# Mutating a minibinder against an SCP2 domain

The surface this binder covered was mostly helical, with nonpolar side chains bordered by a serine-bearing loop and a few charged residues. It belongs to an SCP2 sterol-binding domain-containing protein from an Anaerolineae bacterium. All structures and binding outcomes here were computed, and none was measured.

Target sequence: MSTEKRVRRIFEKLPETFVPENAQGVKATIQFHLTGDGSGDWLVSIADGRVLVEERQIDKADLTLTLSAADYAAITSGESSAMILYALGRIKADGNLSLVMKFREMFDPSRVDQ

Starting minibinder, 67 residues: SPTLRRQVEMLIAIAKYNPEARKGPAARRVAIVFRAFLAEARRDGDRRLARRVRRGFERFLAAAARQ

In silico complex, binder last:
């Protein structure tokens, strides 16, 4: 399966991992800017205990995360740690950095079987 | 996702063996991750791991201050 198809599947399944109980009172936009093979722009919007995922780019997201599509796939497969890649500078985070931890709380991969 | 313990050991190694991790924007990122792992270890009730993180963070801050 190509990296592009893997990334698309990840974002299509992302709403299934959403934990509304951990998103109460959250109104936020998180822009993923994926680079390299499988590149693309994905917008995750959270409001009113709901999530919407779109293949879309906006100028004024609350948090923008820039990383290679390969690194994103490795994070979701469990091969790599997002926090470690961030420490290493492989993930660029611009905007409201508190949303990095909120994202980890609002989306639980164990709620789906990959 | 790798276990929290494994991630903590990776971060401590980065902080110890990568001099660039102790400088400028990199140091800010590393500090953010140390704080996140400490909070997570405390939420898990893992006192030994929390102590490991805290000591690693203290060493990192001391090393970064010498830069």
């Amino acid at each position: 399966m190509s990296t592009e198809k893997r990334v698309r599947r990840i974002f299509e399944k992302l709403p299934e991992t959403f934990v509304p109980e951990n998103a109460q009172g959250v109104k936020a936009t998180i822009q993923f800017h994926l680079t390299g093979d499988g590149s693309g722009d994905w917008l995750v919007s959270i409001a009113d205990g709901r999530v919407l995922v779109e293949e879309r780019q906006i100028d004024k997201a609350d948090l923008t995360l820039t990383l290679s599509a390969a690194d994103y796939a490795a994070i979701t497969s469990g091969e790599s740690s997002a926090m470690i890649l961030y420490a290493l500078g492989r993930i660029k985070a611009d905007g409201n950095l508190s949303l990095v931890m909120k994202f980890r709380e609002m989306f639980d991969p164990s709620r789906v079987d990959q | 996702s790798p276990t929290l313990r494994r991630q903590v050991e990776m971060l401590i190694a980065i902080a110890k063996y990568n001099p660039e991790a102790r400088k400028g924007p990199a140091a800010r990122r590393v500090a953010i991750v140390f704080r996140a792992f400490l909070a997570e270890a405390r939420r898990d009730g893992d006192r030994r791991l929390a102590r490991r993180v805290r000591r690693g963070f203290e060493r990192f801050l001391a090393a970064a201050a010498r830069q």

At the start, the binder's Pro2 lay against the target's Ser80 and Ser81. From its first helix, Gln7 hydrogen-bonded to Ser81, Met10 touched Ile84, and Ile14 met Ile84 and Leu88. Its second helix laid Arg29, Ile32, Val33 and Phe37 across the target's Met83, Ile84, Tyr86 and Ala87, while its Glu40 formed a salt bridge with Arg104.

## Design 1: R29F/E40F

R29F/E40F was predicted to diminish binding sharply relative to the start. Arg29 had hydrogen-bonded to the backbone of target Tyr86, and Glu40 had paired with target Arg104. Phenylalanine can do neither, which may be why the binder could not be placed reliably.

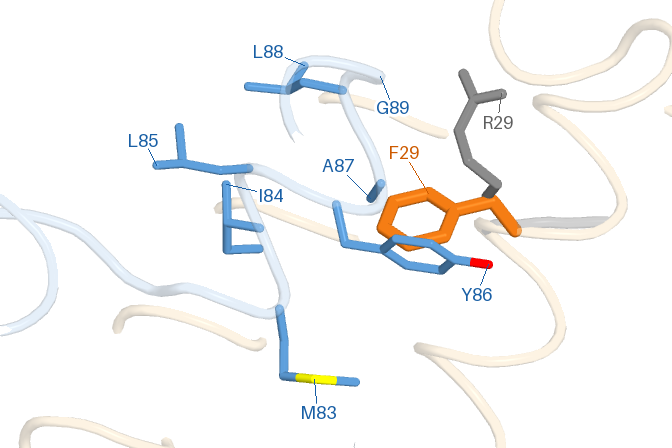
R29F laid onto the earlier pose near target Tyr86 and Ala87, with the old side chain gray, the new one orange and target residues blue. Dashes in these pictures mark polar contacts in a single prediction; the text counts only contacts that most of the models share.

## Design 2: M10W/V33Y

With M10W/V33Y, predicted affinity decreased greatly. Met10 had rested on target Ile84, and Val33 among target Met83, Tyr86 and Ala87. Large rings may have crowded these sites, though no trustworthy arrangement emerged to show it.

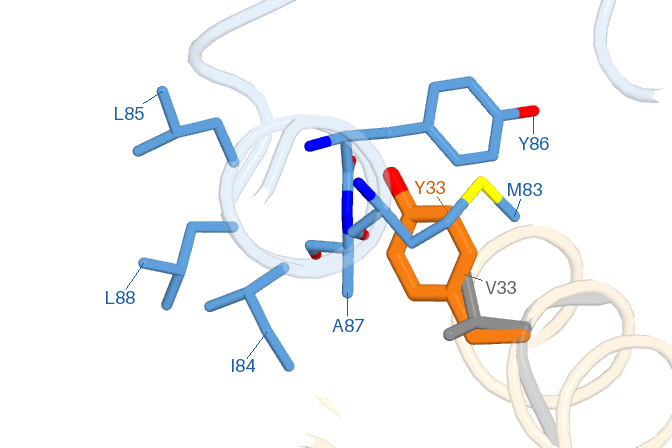
V33Y laid onto the earlier pose, beside target Met83, Tyr86 and Ala87.

## Design 3: P2L/I32V

P2L/I32V was predicted to be neutral. Leu2 kept proline's contacts with target Ser80 and Ser81, and Val32, one carbon smaller than isoleucine, still reached target Tyr86. The start remained the running best.

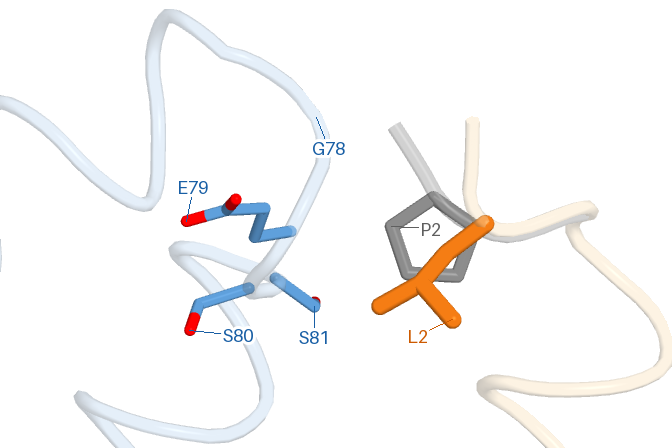
P2L beside the target loop from Gly78 to Ser81.

## Design 4: A13R/A36L

A13R/A36L was predicted to boost binding. On the second helix, Ala36 had only grazed target Met83, whereas Leu36 reached Leu97 and Ser98 on another target helix. Position 13, on the first helix, made no lasting contact before or after.

Elsewhere, Arg29 gained a hydrogen bond to the backbone of target Ala87, and Glu40 settled against target Met101, albeit near the like-charged Glu105. Leucine burying more surface is a plausible explanation, but neither mutation was tested alone. Both were carried forward.

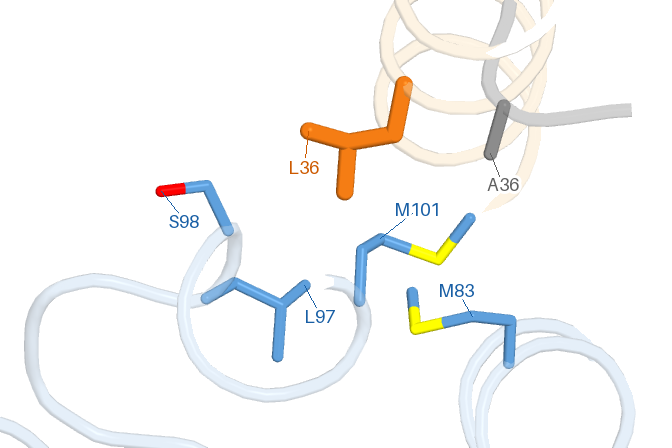
A36L among target Met83, Leu97, Ser98 and Met101.

## Design 5: L4F/R29A

The L4F/R29A design was expected to be a weaker binder than the new running best. Ala29 still touched target Tyr86 but gave up arginine's backbone hydrogen bonds and its contact with Gly89. On the first helix, Leu4 had brushed target Met101, while Phe4 found no steady partner. New packing elsewhere, including binder Val30 against target Ala87, apparently did not compensate.

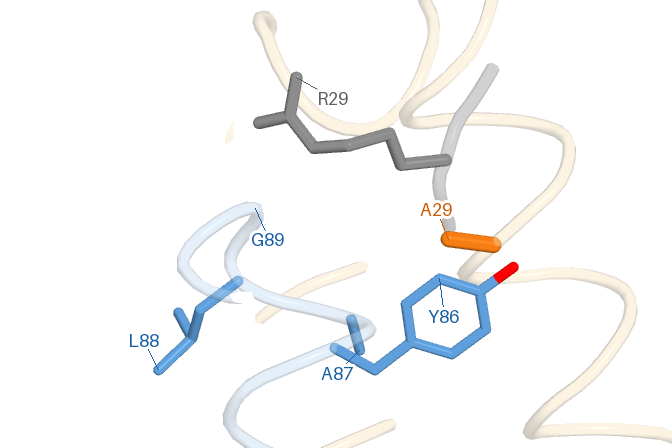
R29A beside target Tyr86, Ala87 and Gly89.

## Design 6: R6E/D44L

Predicted affinity increased with R6E/D44L. Neither position 6 on the first helix nor position 44 on the second held a steady target contact before or after, so the contacts do not explain the gain. Leucine favors helices more than aspartate does, but any role for that here is conjecture. Both mutations joined the running best.

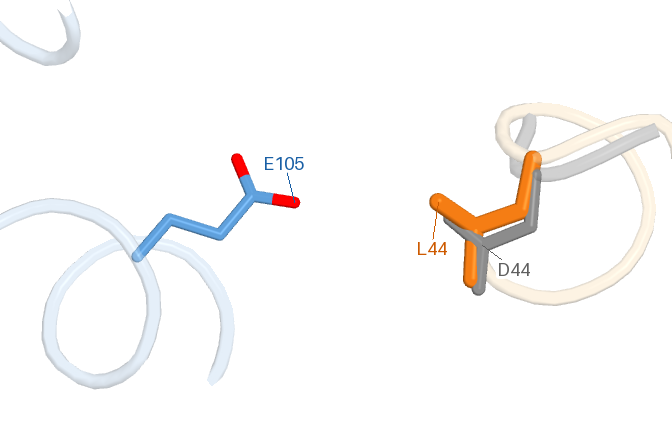
D44L shown with target Glu105.

## Design 7: R29Q/F37T

R29Q/F37T was predicted to be strongly deleterious. In the running best, Arg29 bonded to the target backbone and Phe37 lay against target Met83 and Met101. Glutamine has less reach than arginine, and threonine offers far less nonpolar surface than phenylalanine. Both sites may have suffered, but the modelled complex was too uncertain to tell.

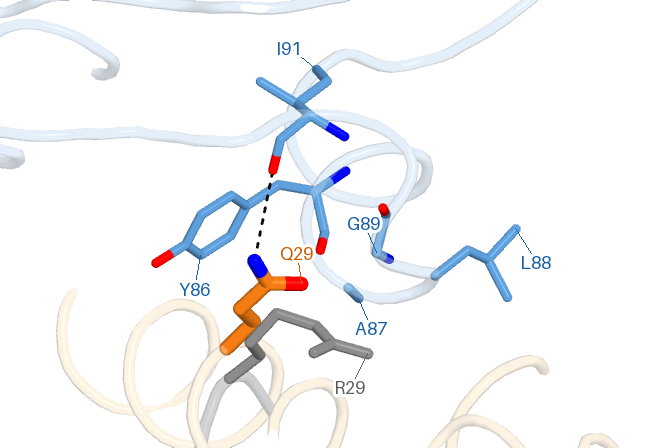
R29Q near target Tyr86, Ala87 and Gly89.

## Design 8: M10Q/L36Y

M10Q/L36Y was predicted to diminish binding. Gln10 touched target Ile84 as methionine had, though with a more polar side chain. Tyr36 traded leucine's contacts with target Leu97 and Ser98 for Met83, Met101 and a hydrogen bond to Arg104. Binder Phe37 and Glu40 both lost Met101, suggesting that the tyrosine competed with its neighbors.

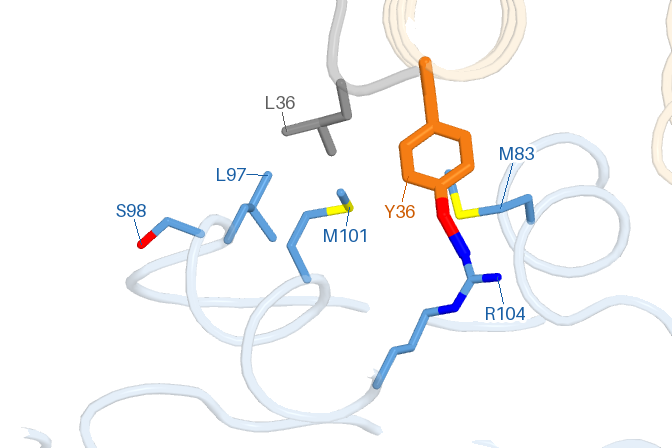
L36Y among target Met83, Leu97, Ser98, Met101 and Arg104.

## Design 9: I14R/R29M

I14R/R29M was expected to give a much weaker binder. The binder sat differently on the target. Arg14 kept isoleucine's contact with target Leu88, adding Gly89 and a hydrogen bond to the Ala87 backbone. Met29 lay against target Met83 and Tyr86 without the old hydrogen bonds. An arginine supplied from the first helix seemed no substitute for Arg29.

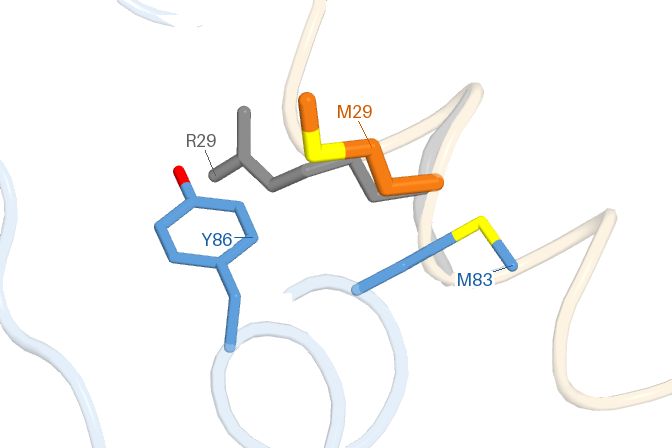
R29M near target Met83 and Tyr86, with the old binder laid onto the new pose.

## Design 10: V33I/F37R

Predicted affinity decreased steeply for V33I/F37R, and no dependable binding mode was found. Val33 and Phe37 had both pressed against target Met83. Arginine may have brought a charge into this nonpolar patch, and isoleucine's extra bulk could also have mattered.

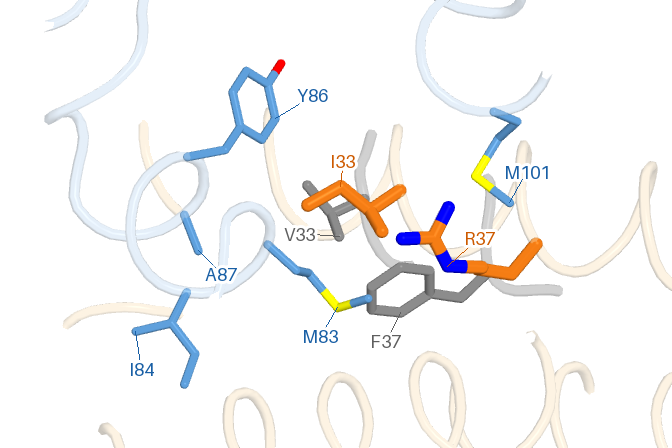
V33I/F37R with target Met83, Tyr86, Ala87 and Met101.

## Design 11: R43Y/L44Q

R43Y/L44Q was predicted to be highly deleterious. Arg43, on the second helix, had formed a salt bridge with target Glu105, while uncharged Tyr43 held no lasting contact. Position 44 remained without a partner. Binder Leu36 also left target Leu97 and Ser98, and Arg29 lost its bond to target Ala87, so the disturbance appeared to spread along the helix.

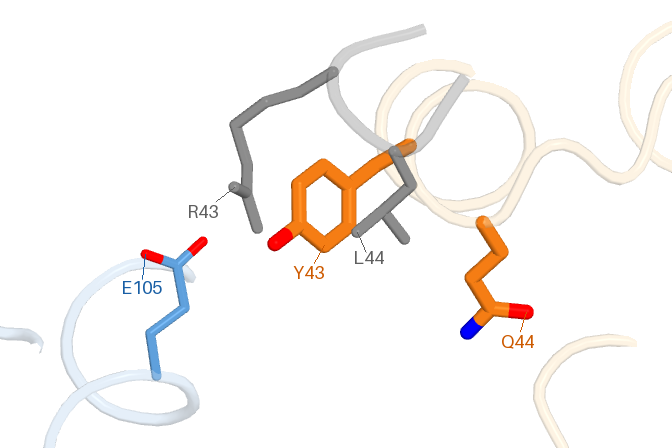
R43Y/L44Q shown with target Glu105.

## Design 12: L4F/R29Y

L4F/R29Y was predicted to diminish binding severely, leaving the binder's placement uncertain. Leu4 had only skimmed target Met101 and Arg104. The likelier cause was tyrosine's inability to mimic arginine's hydrogen bonds to the target backbone, although L4F may have contributed.

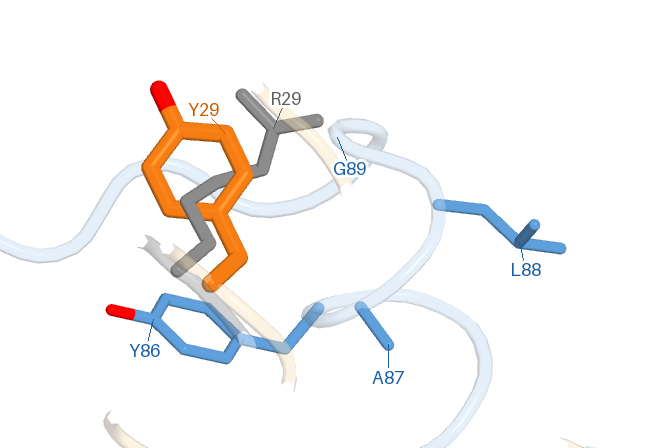
R29Y beside target Tyr86, Ala87 and Gly89.

## Design 13: S1H/E40D

For S1H/E40D, predicted affinity decreased markedly. At the binder's N-terminus, Ser1 had scarcely reached target Gly78, whereas His1 lay against it and made a backbone-to-backbone hydrogen bond. Asp40 formed a salt bridge with target Arg104 in place of glutamate's packing against Met101.

However, Leu36 shifted from target Leu97 and Ser98 to Met101, and Arg29 lost its bond to target Ala87. The new polar contacts may have come at the expense of more valuable ones.

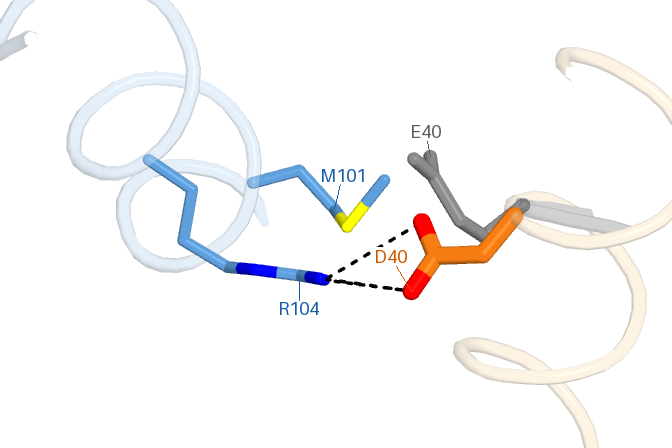
E40D near target Met101 and Arg104, with the old binder laid onto the new pose.

## Design 14: P2E/R43Y

The P2E/R43Y design was expected to be a far weaker binder. Pro2 had rested on target Ser80, while Glu2 only grazed that loop. As in design 11, Tyr43 gave up the salt bridge to target Glu105, and the same Leu36 and Arg29 contacts disappeared. The repetition pointed toward R43Y without isolating it.

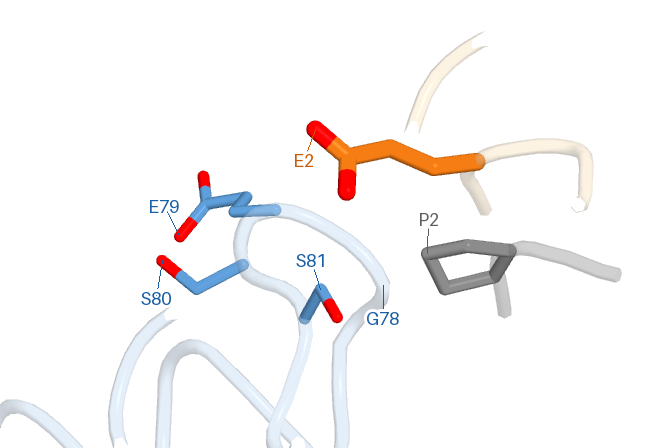
P2E beside target Gly78, Glu79, Ser80 and Ser81.

## Design 15: P2L/L36Y

P2L/L36Y was predicted to be deleterious. Leu2 kept target Ser80 and added Ser81. Tyr36 again abandoned target Leu97 and Ser98 for Met83, Met101 and Arg104, and its neighbors again lost Met101. Since P2L had belonged to a neutral pair earlier, tyrosine was the more probable cause.

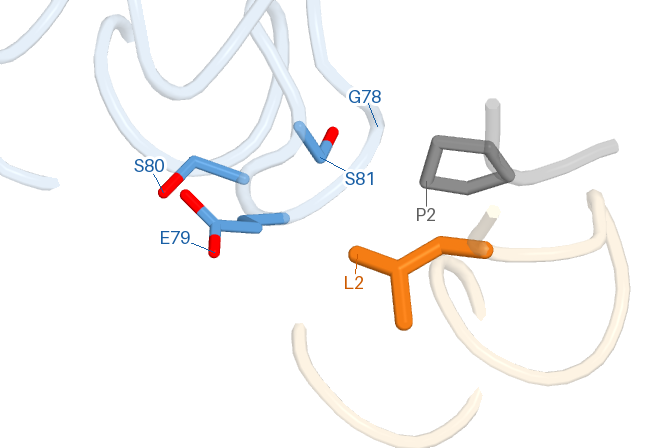
P2L with the target loop around Ser80 and Ser81.

## Design 16: L4I/F37M

L4I/F37M was predicted to diminish binding greatly. Position 4 stayed marginal, now brushing target Met83. Met37 kept Met83 but lost phenylalanine's contact with target Met101, and Leu36 came away from target Leu97 and Ser98. A flexible chain may have braced this region less well than a ring.

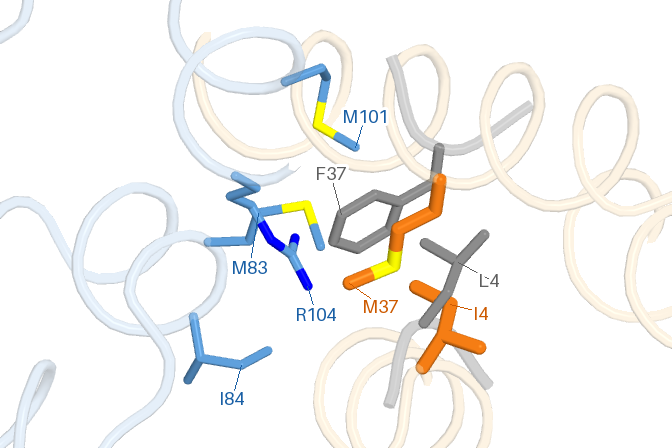
L4I/F37M with target Met83, Ile84, Met101 and Arg104.

## The final design: R6E/A13R/A36L/D44L

Design 6, which included the mutations from design 4, was the best overall. It was expected to be a far stronger binder than the start, and its interface was modelled with confidence.

Final sequence: SPTLREQVEMLIRIAKYNPEARKGPAARRVAIVFRLFLAEARRLGDRRLARRVRRGFERFLAAAARQ

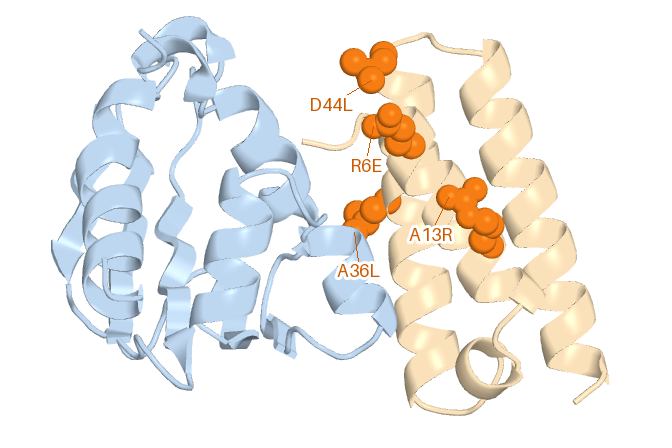
The final complex, with the target pale blue, the binder pale orange and the R6E/A13R/A36L/D44L side chains as orange spheres.

## What this target wants from a binder

The predictions favored an interface carried by the binder's second helix. They preferred arginine at 29 to bond with the backbone of target Tyr86 and Ala87, and arginine at 43 to pair with target Glu105. Between these they favored nonpolar side chains: compact Val33 against target Met83, Tyr86 and Ala87, Leu36 reaching Leu97 and Ser98, and aromatic Phe37 spanning Met83 and Met101. The binder's Gln7, Met10, Ile14 and Glu40 added contacts with target Ser81, Ile84, Leu88 and Met101, respectively.

Because mutations came in pairs, each preference is an inference. With that caveat, the predictions argued against replacing Arg29, Phe37 or Arg43, against tyrosine at 33 or 36, and against new polar contacts that came with Leu36 leaving the target's Leu97 and Ser98.